# Mutating a minibinder against a Chloroflexota response regulator domain

Target, a response regulatory domain-containing protein from unclassified Chloroflexota (possibly one domain of it): MALEIGIPVIDPYGSVFRLLRTLGLPFGMWRVDDAAEAANAPFAILGVYGKPDPAAIAAVARRVPTVLYSVMARPSYDDAIALGAIDVVSDGMAPTAARAVLLNALERS

Starting binder, 89 residues: MKKEFFKFLMELFDVYVEEPEDEEDKLIVEKAFAALVAFALNYANDDDGFDVDEDEVEEFLEDFPSDELKDLFKELISFAKEEGLISIN

Computed backbone of the complex, before any changes:
């Protein structure tokens, strides 16, 4: 209901949220602890630290269109798509590429 | 347990690391935070902390993009070890 688009970032640890804010995205973001708080958004960003939890990723992806932000480049794009995510941003990706993925996610949603 | 431990560790990081003055250093600090959380999640056990060895730390560091980031990460690990939050063998 905000006057601007607010994209939920599912990130209980907060570090992915802070990294996302460095990208200069043209939409607002808010940090939430779980997918229930993201249910009505056009898409959500899910922070993935370390070892992916496939069941947790799939559960989020079934609820809302989901882009993964991967700190350690896991899961792979193919694995993320198989789990139901719509795309992946990784920490090694150039900022312009990361922005493009997230802008495309907004347009597709 | 792990989530609360990592939130506490990130709060200690905010107290320990001096606020950087330029945007490049801020980005490095934020990446070090994220890497610390990822490291802890990869190597933490379910108990009150985690046990890792120095070879695991070095393996984790191999793909870091810069020596500055590696050094900051090692400083954070050392701080966490001194505070009794992790055990490194």
């Amino acid at each position: 209901m905000a006057l601007e688009i607010g994209i939920p970032v599912i990130d209980p640890y907060g570090s992915v949220f802070r990294l996302l804010r460095t990208l200069g995205l043209p939409f607002g973001m808010w940090r939430v602890d779980d997918a229930a708080e993201a249910a009505n958004a056009p898409f959500a960003i899910l922070g993935v630290y370390g070892k992916p939890d496939p069941a947790a990723i799939a559960a989020v992806a079934r609820r809302v269109p989901t882009v993964l932000y991967s700190v350690m480049a896991r899961p792979s794009y193919d694995d993320a798509i198989a789990l139901g995510a719509i795309d992946v941003v990784s920490d090694g990706m150039a900022p312009t590429a990361a922005r493009a993925v997230l802008l495309n996610a907004l347009e597709r949603s | 347990m792990k989530k609360e431990f990592f939130k506490f560790l990130m709060e200690l990081f905010d107290v320990y690391v001096e606020e950087p003055e330029d945007e490049e250093d801020k980005l490095i600090v934020e990446k070090a935070f994220a890497a610390l959380v990822a490291f802890a999640l990869n190597y933490a056990n379910d108990d009150d902390g985690f046990d890792v060895d120095e070879d695991e730390v070095e393996e984790f560091l191999e793909d870091f993009p810069s020596d500055e980031l590696k050094d900051l990460f090692k400083e954070l690990i050392s701080f966490a070890k001194e505070e009794g939050l992790i055990s490194i063998n």

The target site comprises helical S15, R18, L19 and T22, strand residue R31, and loop residues P12, Y13, G14, Y49, G50, K51, V71, M72, R74 and D91. Every structure and binding effect here is computed, not measured. All mutations are in the binder, and each variant is compared with the baseline, the best design so far. The first baseline, the starting binder, has no reliably predicted placement on the target.

## Variant 1

With V to A at position 37, in helix 2, the predicted association seems to hold. Neither design docks convincingly, so the smaller side chain cannot be judged by its contacts. The baseline stays.

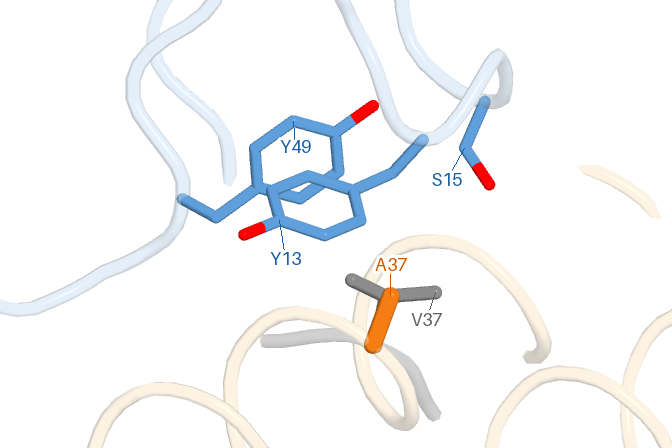
V to A at position 37 near target Y13, S15 and Y49, with the old side chain gray, the new one orange and target residues blue. In every panel, a dashed line is a polar contact in that particular model; the text goes by what most predictions agree on, which may be fewer bonds.

## Variant 2

Combining K to R at position 31, F to A at 33 and V to A at 37 is a predicted loss for binding. This helix 2 variant also lacks a dependable pose, leaving the decline unexplained. It is dropped.

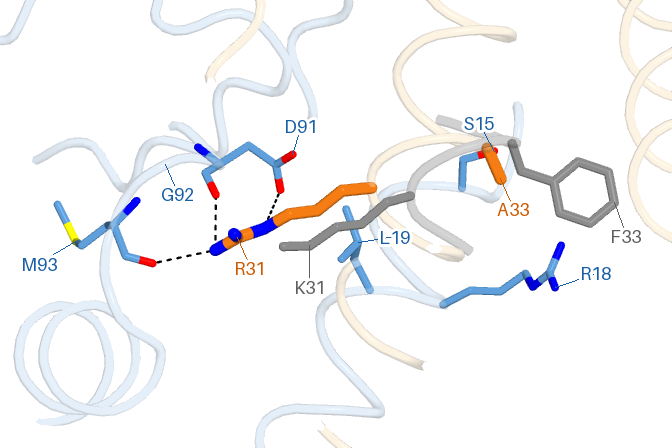
K to R at 31 and F to A at 33, with target S15, R18, L19 and D91.

## Variant 3

E to M at position 30 and A to D at 35 presumably make the binder inferior to the baseline in predicted binding. Helix 2 loses one acid and gains another, but its placement remains uncertain. Neither mutation is kept.

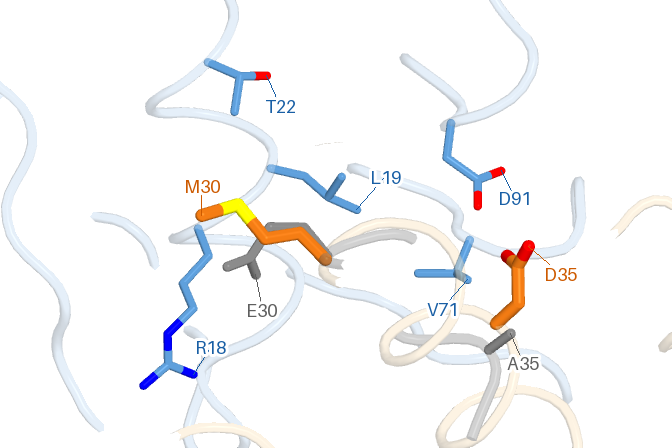
E to M at 30 and A to D at 35, with target R18, L19 and V71.

## Variant 4

For E to R at position 30, A to I at 35 and N to M at 42, all in helix 2, modelled binding probably deteriorates. No trustworthy contacts exist to separate their effects, and the baseline stands.

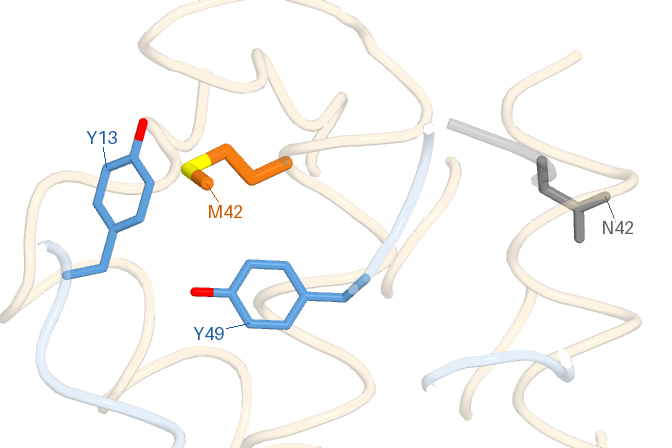
N to M at 42 near target Y13 and Y49, with the old binder laid onto the new pose.

## Variant 5

If the binder acquires E to I at position 30, the complex is expected to be more stable. A defined pose emerges, with I30 in helix 2 resting against target R18 and L19. A branched hydrocarbon plausibly suits the leucine and the arginine's aliphatic stem better than a carboxylate does. This becomes the baseline.

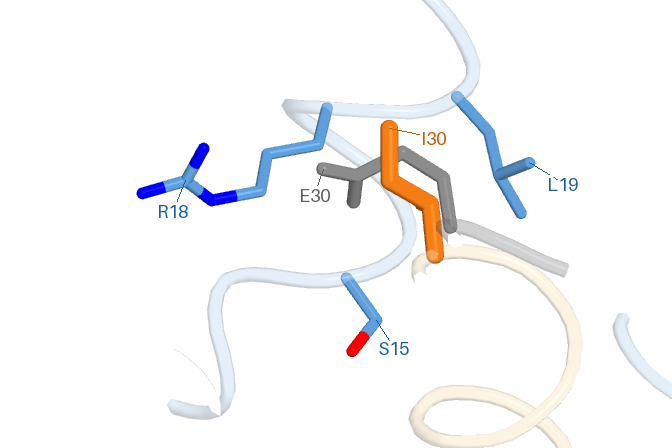
E to I at 30, with target S15, R18 and L19.

## Variant 6

With F to A at position 6, A to G at 34 and A to Q at 35, the predicted association deteriorates sharply. The pose becomes unreliable. In the baseline, F6 in helix 1 lies against target Y13, A34 sits on target V71, and A35 grazes target V71 and M72. Lost nonpolar surface or a glycine loosening helix 2 could be responsible. The set is discarded.

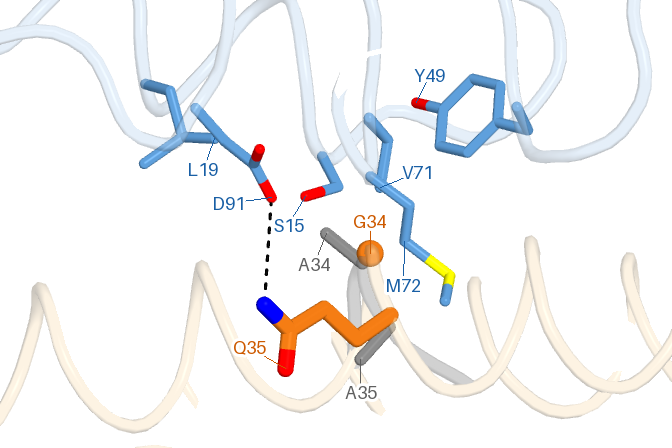
A to G at 34 and A to Q at 35, with target Y49, V71 and M72.

## Variant 7

D to S at position 63, in helix 3, is predicted to be binding-neutral. Both side chains only brush target M72, so the charge appears unimportant here. D63 stays.

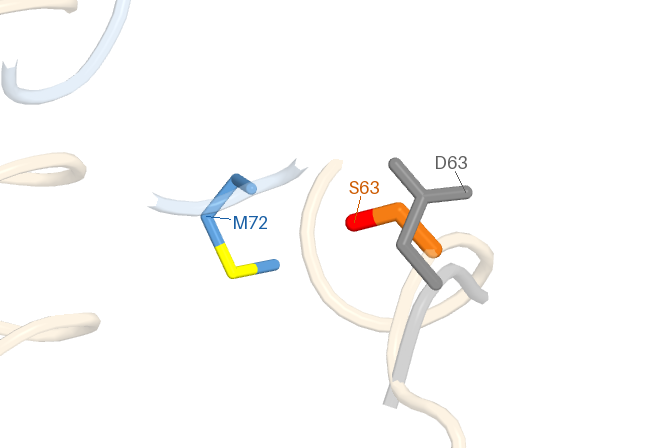
D to S at 63, with target M72.

## Variant 8

M to E at position 10, V to I at 37 and F to L at 64 presumably leave the binder on par with the baseline in modelled binding. Position 10, in helix 1, trades faint contact with target P12 and Y13 for a salt bridge to target R31. I37 covers target Y13 and Y49 as valine does, while loop position 64 loses its hold on target M72. Gain and loss may cancel. Nothing is carried forward.

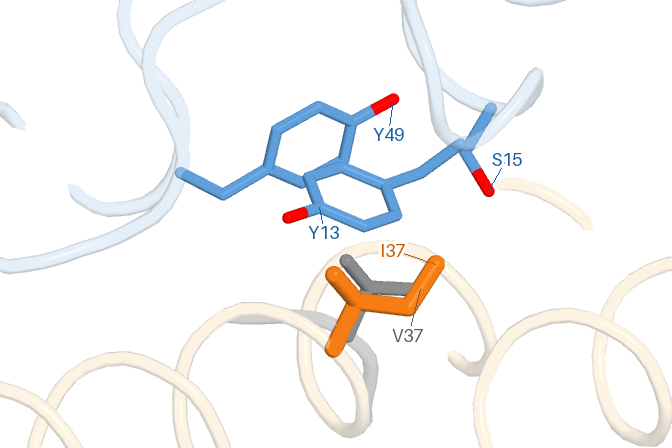
V to I at 37, with target Y13, S15 and Y49.

## Variant 9

For K to I at position 31, in helix 2, predicted binding probably deteriorates. Lysine skims target L19, and isoleucine skims both L19 and target D91. Removing a positive charge near that aspartate may cost more than such light contact returns. K31 stays.

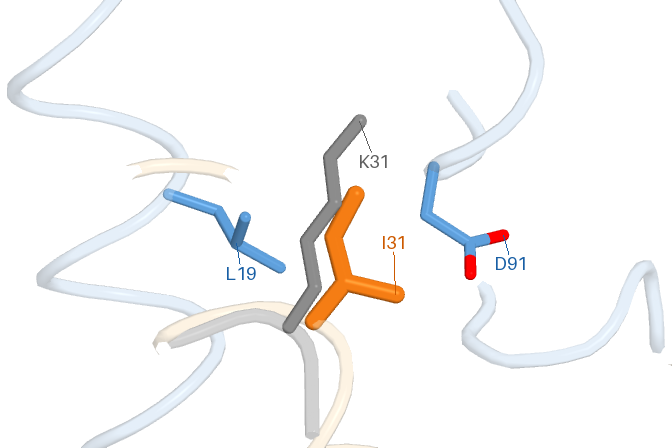
K to I at 31, with target L19 and D91.

## Variant 10

Given I to E at position 30, A to E at 38 and L to F at 41, the complex is expected to be far less stable. Docking is uncertain again. The baseline's I30 meets target R18 and L19, its A38 target Y49 and M72, and its L41 target Y13 and Y49. Reversing variant 5 may suffice to explain this, though an acid at 38 also seems ill suited to nonpolar neighbours. All are rejected.

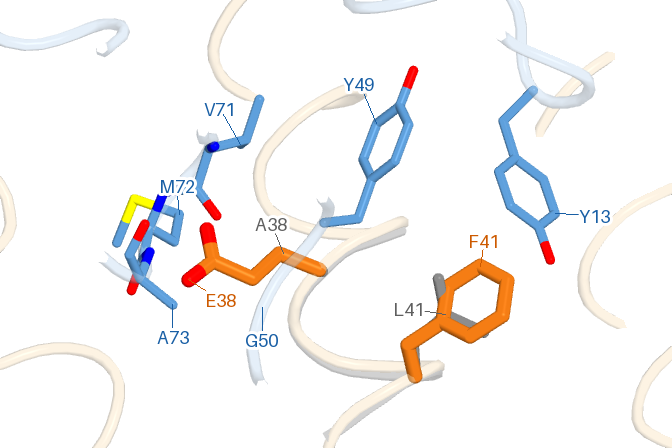
A to E at 38 and L to F at 41 near target Y13, Y49 and M72, with the variant laid onto the earlier pose.

## Variant 11

With L to Y at position 27, in helix 2, the modelled association seems to deteriorate greatly. Leucine lightly touches target L19 and T22, whereas the tyrosine variant has no dependable placement. The rigid ring may not fit there. L27 stays.

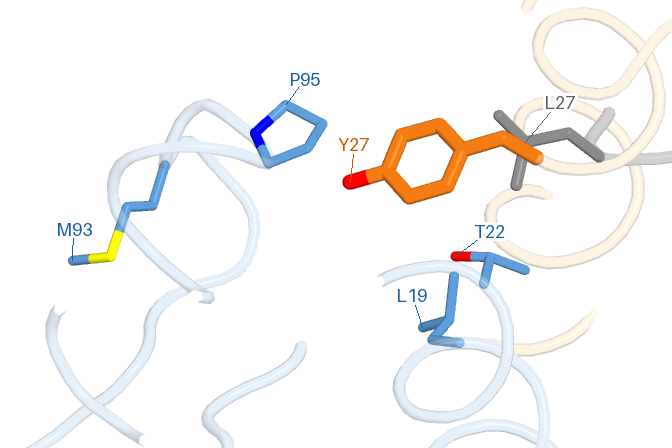
L to Y at 27, with target L19, T22 and M93.

## Variant 12

A to F at position 38 with P to K at 65 is a predicted gain for binding. F38 retains alanine's contacts with target Y49 and M72 and extends to target G50 and V71, apparently filling space between these loops. Binder N42 gains a hydrogen bond to the target Y49 backbone, while binder F64 leaves target M72. Loop position 65 makes no lasting contact either way. Both mutations enter the baseline.

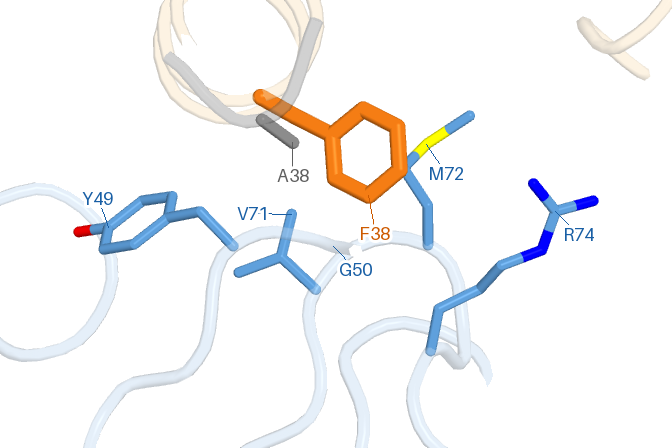
A to F at 38, with target Y49, G50, V71 and M72.

## Variant 13

F to H at position 33, in helix 2, presumably makes the binder far inferior to the baseline in predicted binding. Histidine hydrogen-bonds to target S15, which phenylalanine only grazes, and binder A34 gains contact with target V71. These added contacts do not explain the drop. F33 stays.

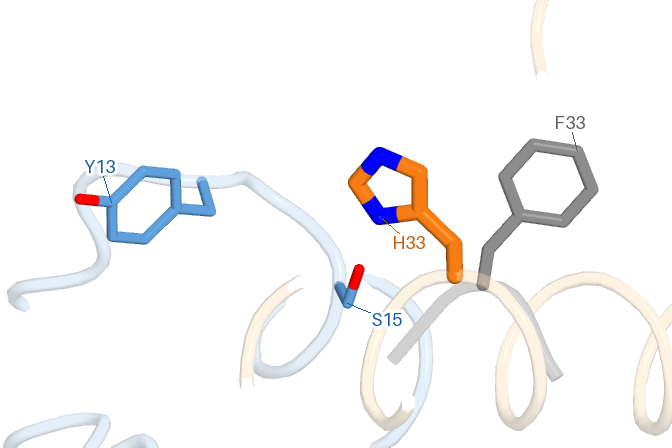
F to H at 33, with target Y13 and S15.

## Variant 14

For M to E at position 10, F to L at 13 and F to L at 64, predicted binding improves greatly. M10 has no steady partner, but E10 lies against target R18 and forms salt bridges with it and target R31. L13, also in helix 1, preserves contact with target R18. L64 reaches target M72, and binder K31 hydrogen-bonds to the target D91 backbone.

Charge pairing is an attractive explanation, yet E10 and L64 bring no net gain in variant 8, so context seems to matter. All three mutations are adopted.

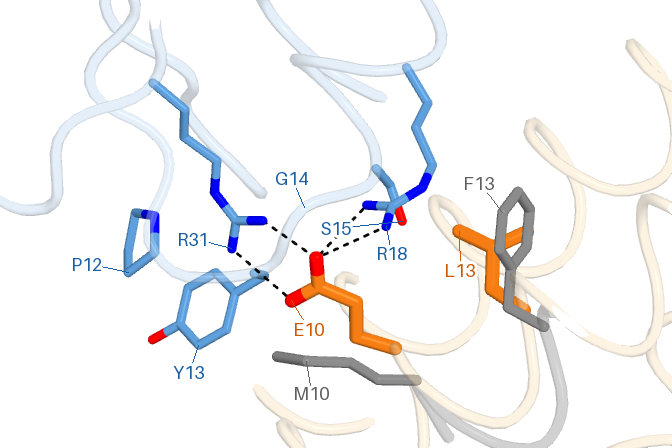
M to E at 10 and F to L at 13, with target S15, R18 and R31.

## Variant 15

If the binder acquires F to Y at position 60, in helix 3, the complex is expected to be less stable. Either ring rests on target M72. The hydroxyl may be awkward in nonpolar surroundings, though the contacts do not show why. F60 stays.

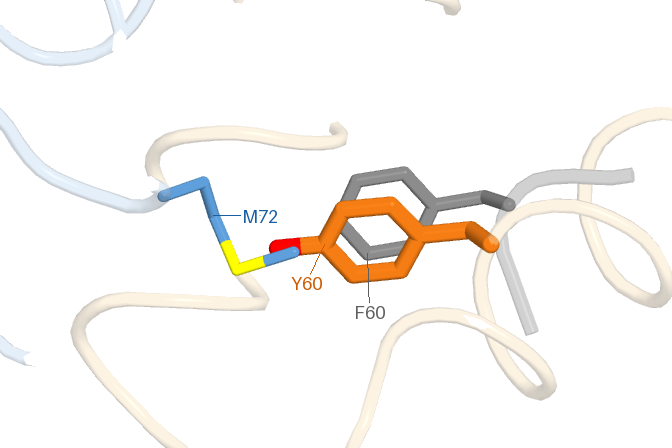
F to Y at 60, with target M72.

## Variant 16

With I to V at position 30 and L to Y at 64, the computed association seems to deteriorate. The partners are unchanged: target R18 and L19 for position 30, target M72 for 64. Valine may fill less space, or tyrosine may be too bulky or polar. Neither is kept.

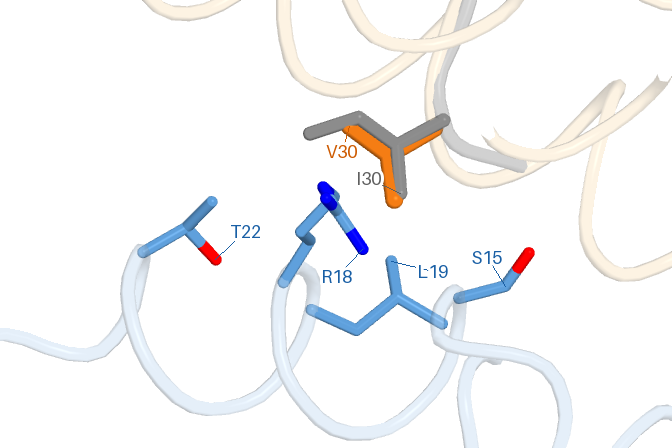
I to V at 30, with target R18 and L19.

## Variant 17

F to A at position 38 is a predicted loss for binding. Alanine keeps target Y49 and M72 but gives up target G50, V71 and R74. Binder N42 and K31 lose their hydrogen bonds to the target backbone, although K31 now leans on target D91, and binder L64 leaves target M72. This isolated reversal supports crediting the ring in variant 12. F38 stays.

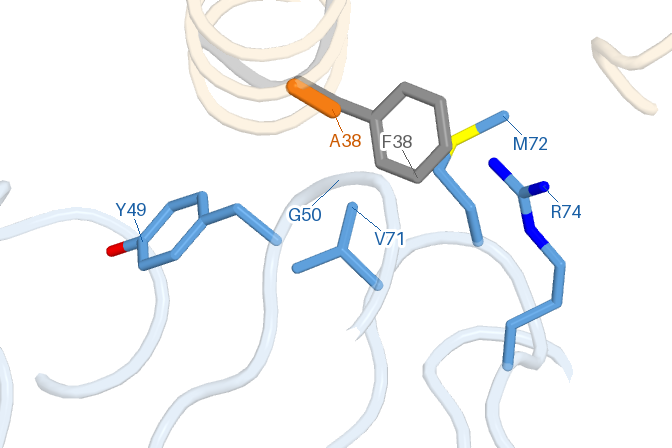
F to A at 38, with target Y49, G50, V71, M72 and R74.

## Variant 18

F to H at position 33, E to G at 68 and F to D at 79 presumably make the binder superior to the baseline in modelled binding. H33 turns a glancing contact with target S15 into close packing and a hydrogen bond. Binder L13 gains target S15, binder K31 gains target L19, and binder L64 loses target M72. Positions 68 and 79, in helix 4, have no stable target contact before or after.

Since histidine alone fares badly in variant 13, the benefit may depend on the newer baseline or the helix 4 mutations. All three are carried forward.

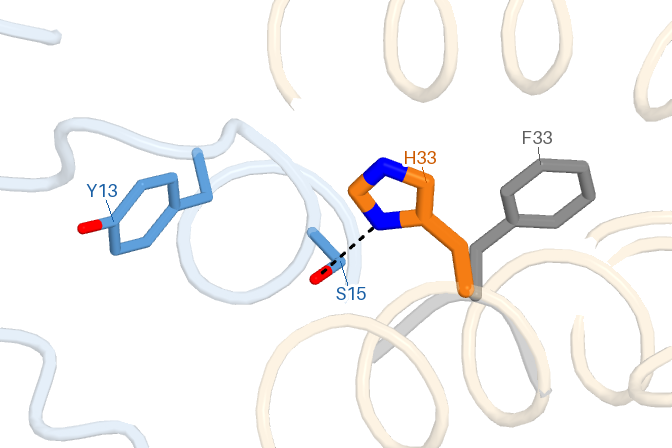
F to H at 33, with target Y13 and S15.

## Variant 19

For D to N at position 14, A to Y at 34 and L to M at 41, predicted binding deteriorates sharply. In helix 1, the D14 salt bridge to target R18 becomes a hydrogen bond. Y34 adds target Y49 to its contact with target V71, while M41 only skims target Y13, Y49 and G50, where leucine sits firmly on both tyrosines. The pose shifts, separating binder E10 from target R18 and breaking the bond from binder N42 to the target Y49 backbone. Crowding at 34 and weaker charge pairing are both possible causes. The baseline stands.

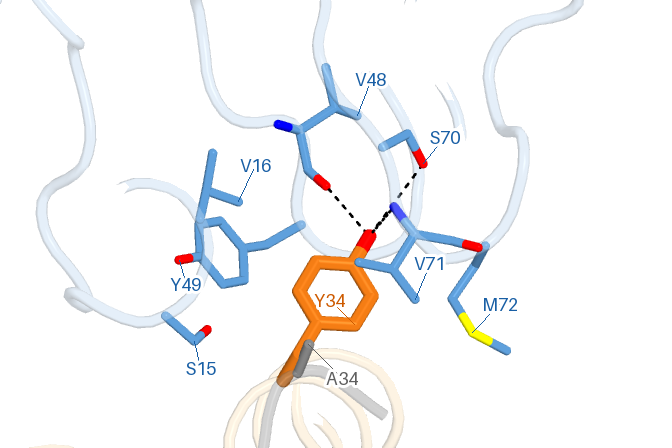
A to Y at 34, with target Y49, V71 and M72.

## What the target wants

The best design is variant 18, with a confidently modelled interface and far better predicted binding than the start: MKKEFFKFLEELLDVYVEEPEDEEDKLIVIKAHAALVFFALNYANDDDGFDVDEDEVEEFLEDLKSDGLKDLFKELISDAKEEGLISIN

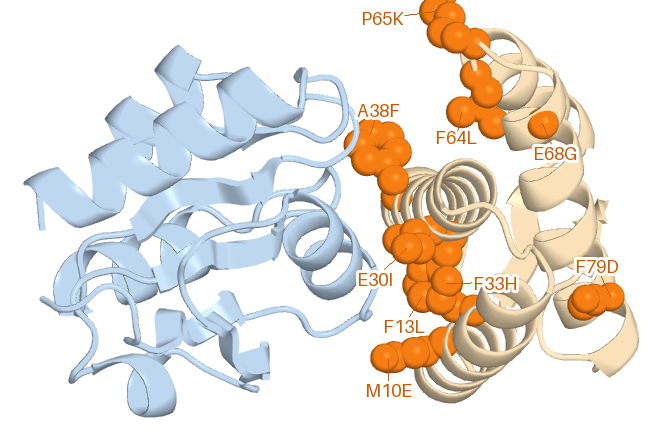
The final complex, with the target pale blue, the binder pale orange and side chains that differ from the start as orange spheres.

The predictions favor a largely nonpolar face on binder helix 2. The best-supported choices are isoleucine at 30, against target R18 and L19, and phenylalanine at 38, among target Y49, G50, V71, M72 and R74. Binder F6, V37 and L41 cover the target tyrosines, binder A34 meets target V71, and binder F60 meets target M72.

Around that face, the favored design has acids at 10 and 14 facing target R18, with E10 also reaching target R31. It keeps lysine at 31 and uses binder N42 to hydrogen-bond to the backbone of target Y49 and K51. Binder H33 pairs with target S15, but is favored only in context.

The predictions argue against glutamate at 30, isoleucine at 31, alanine at 38 and tyrosine at 27 or 60. Replacing A34 also looks risky, though it is only tested alongside other mutations.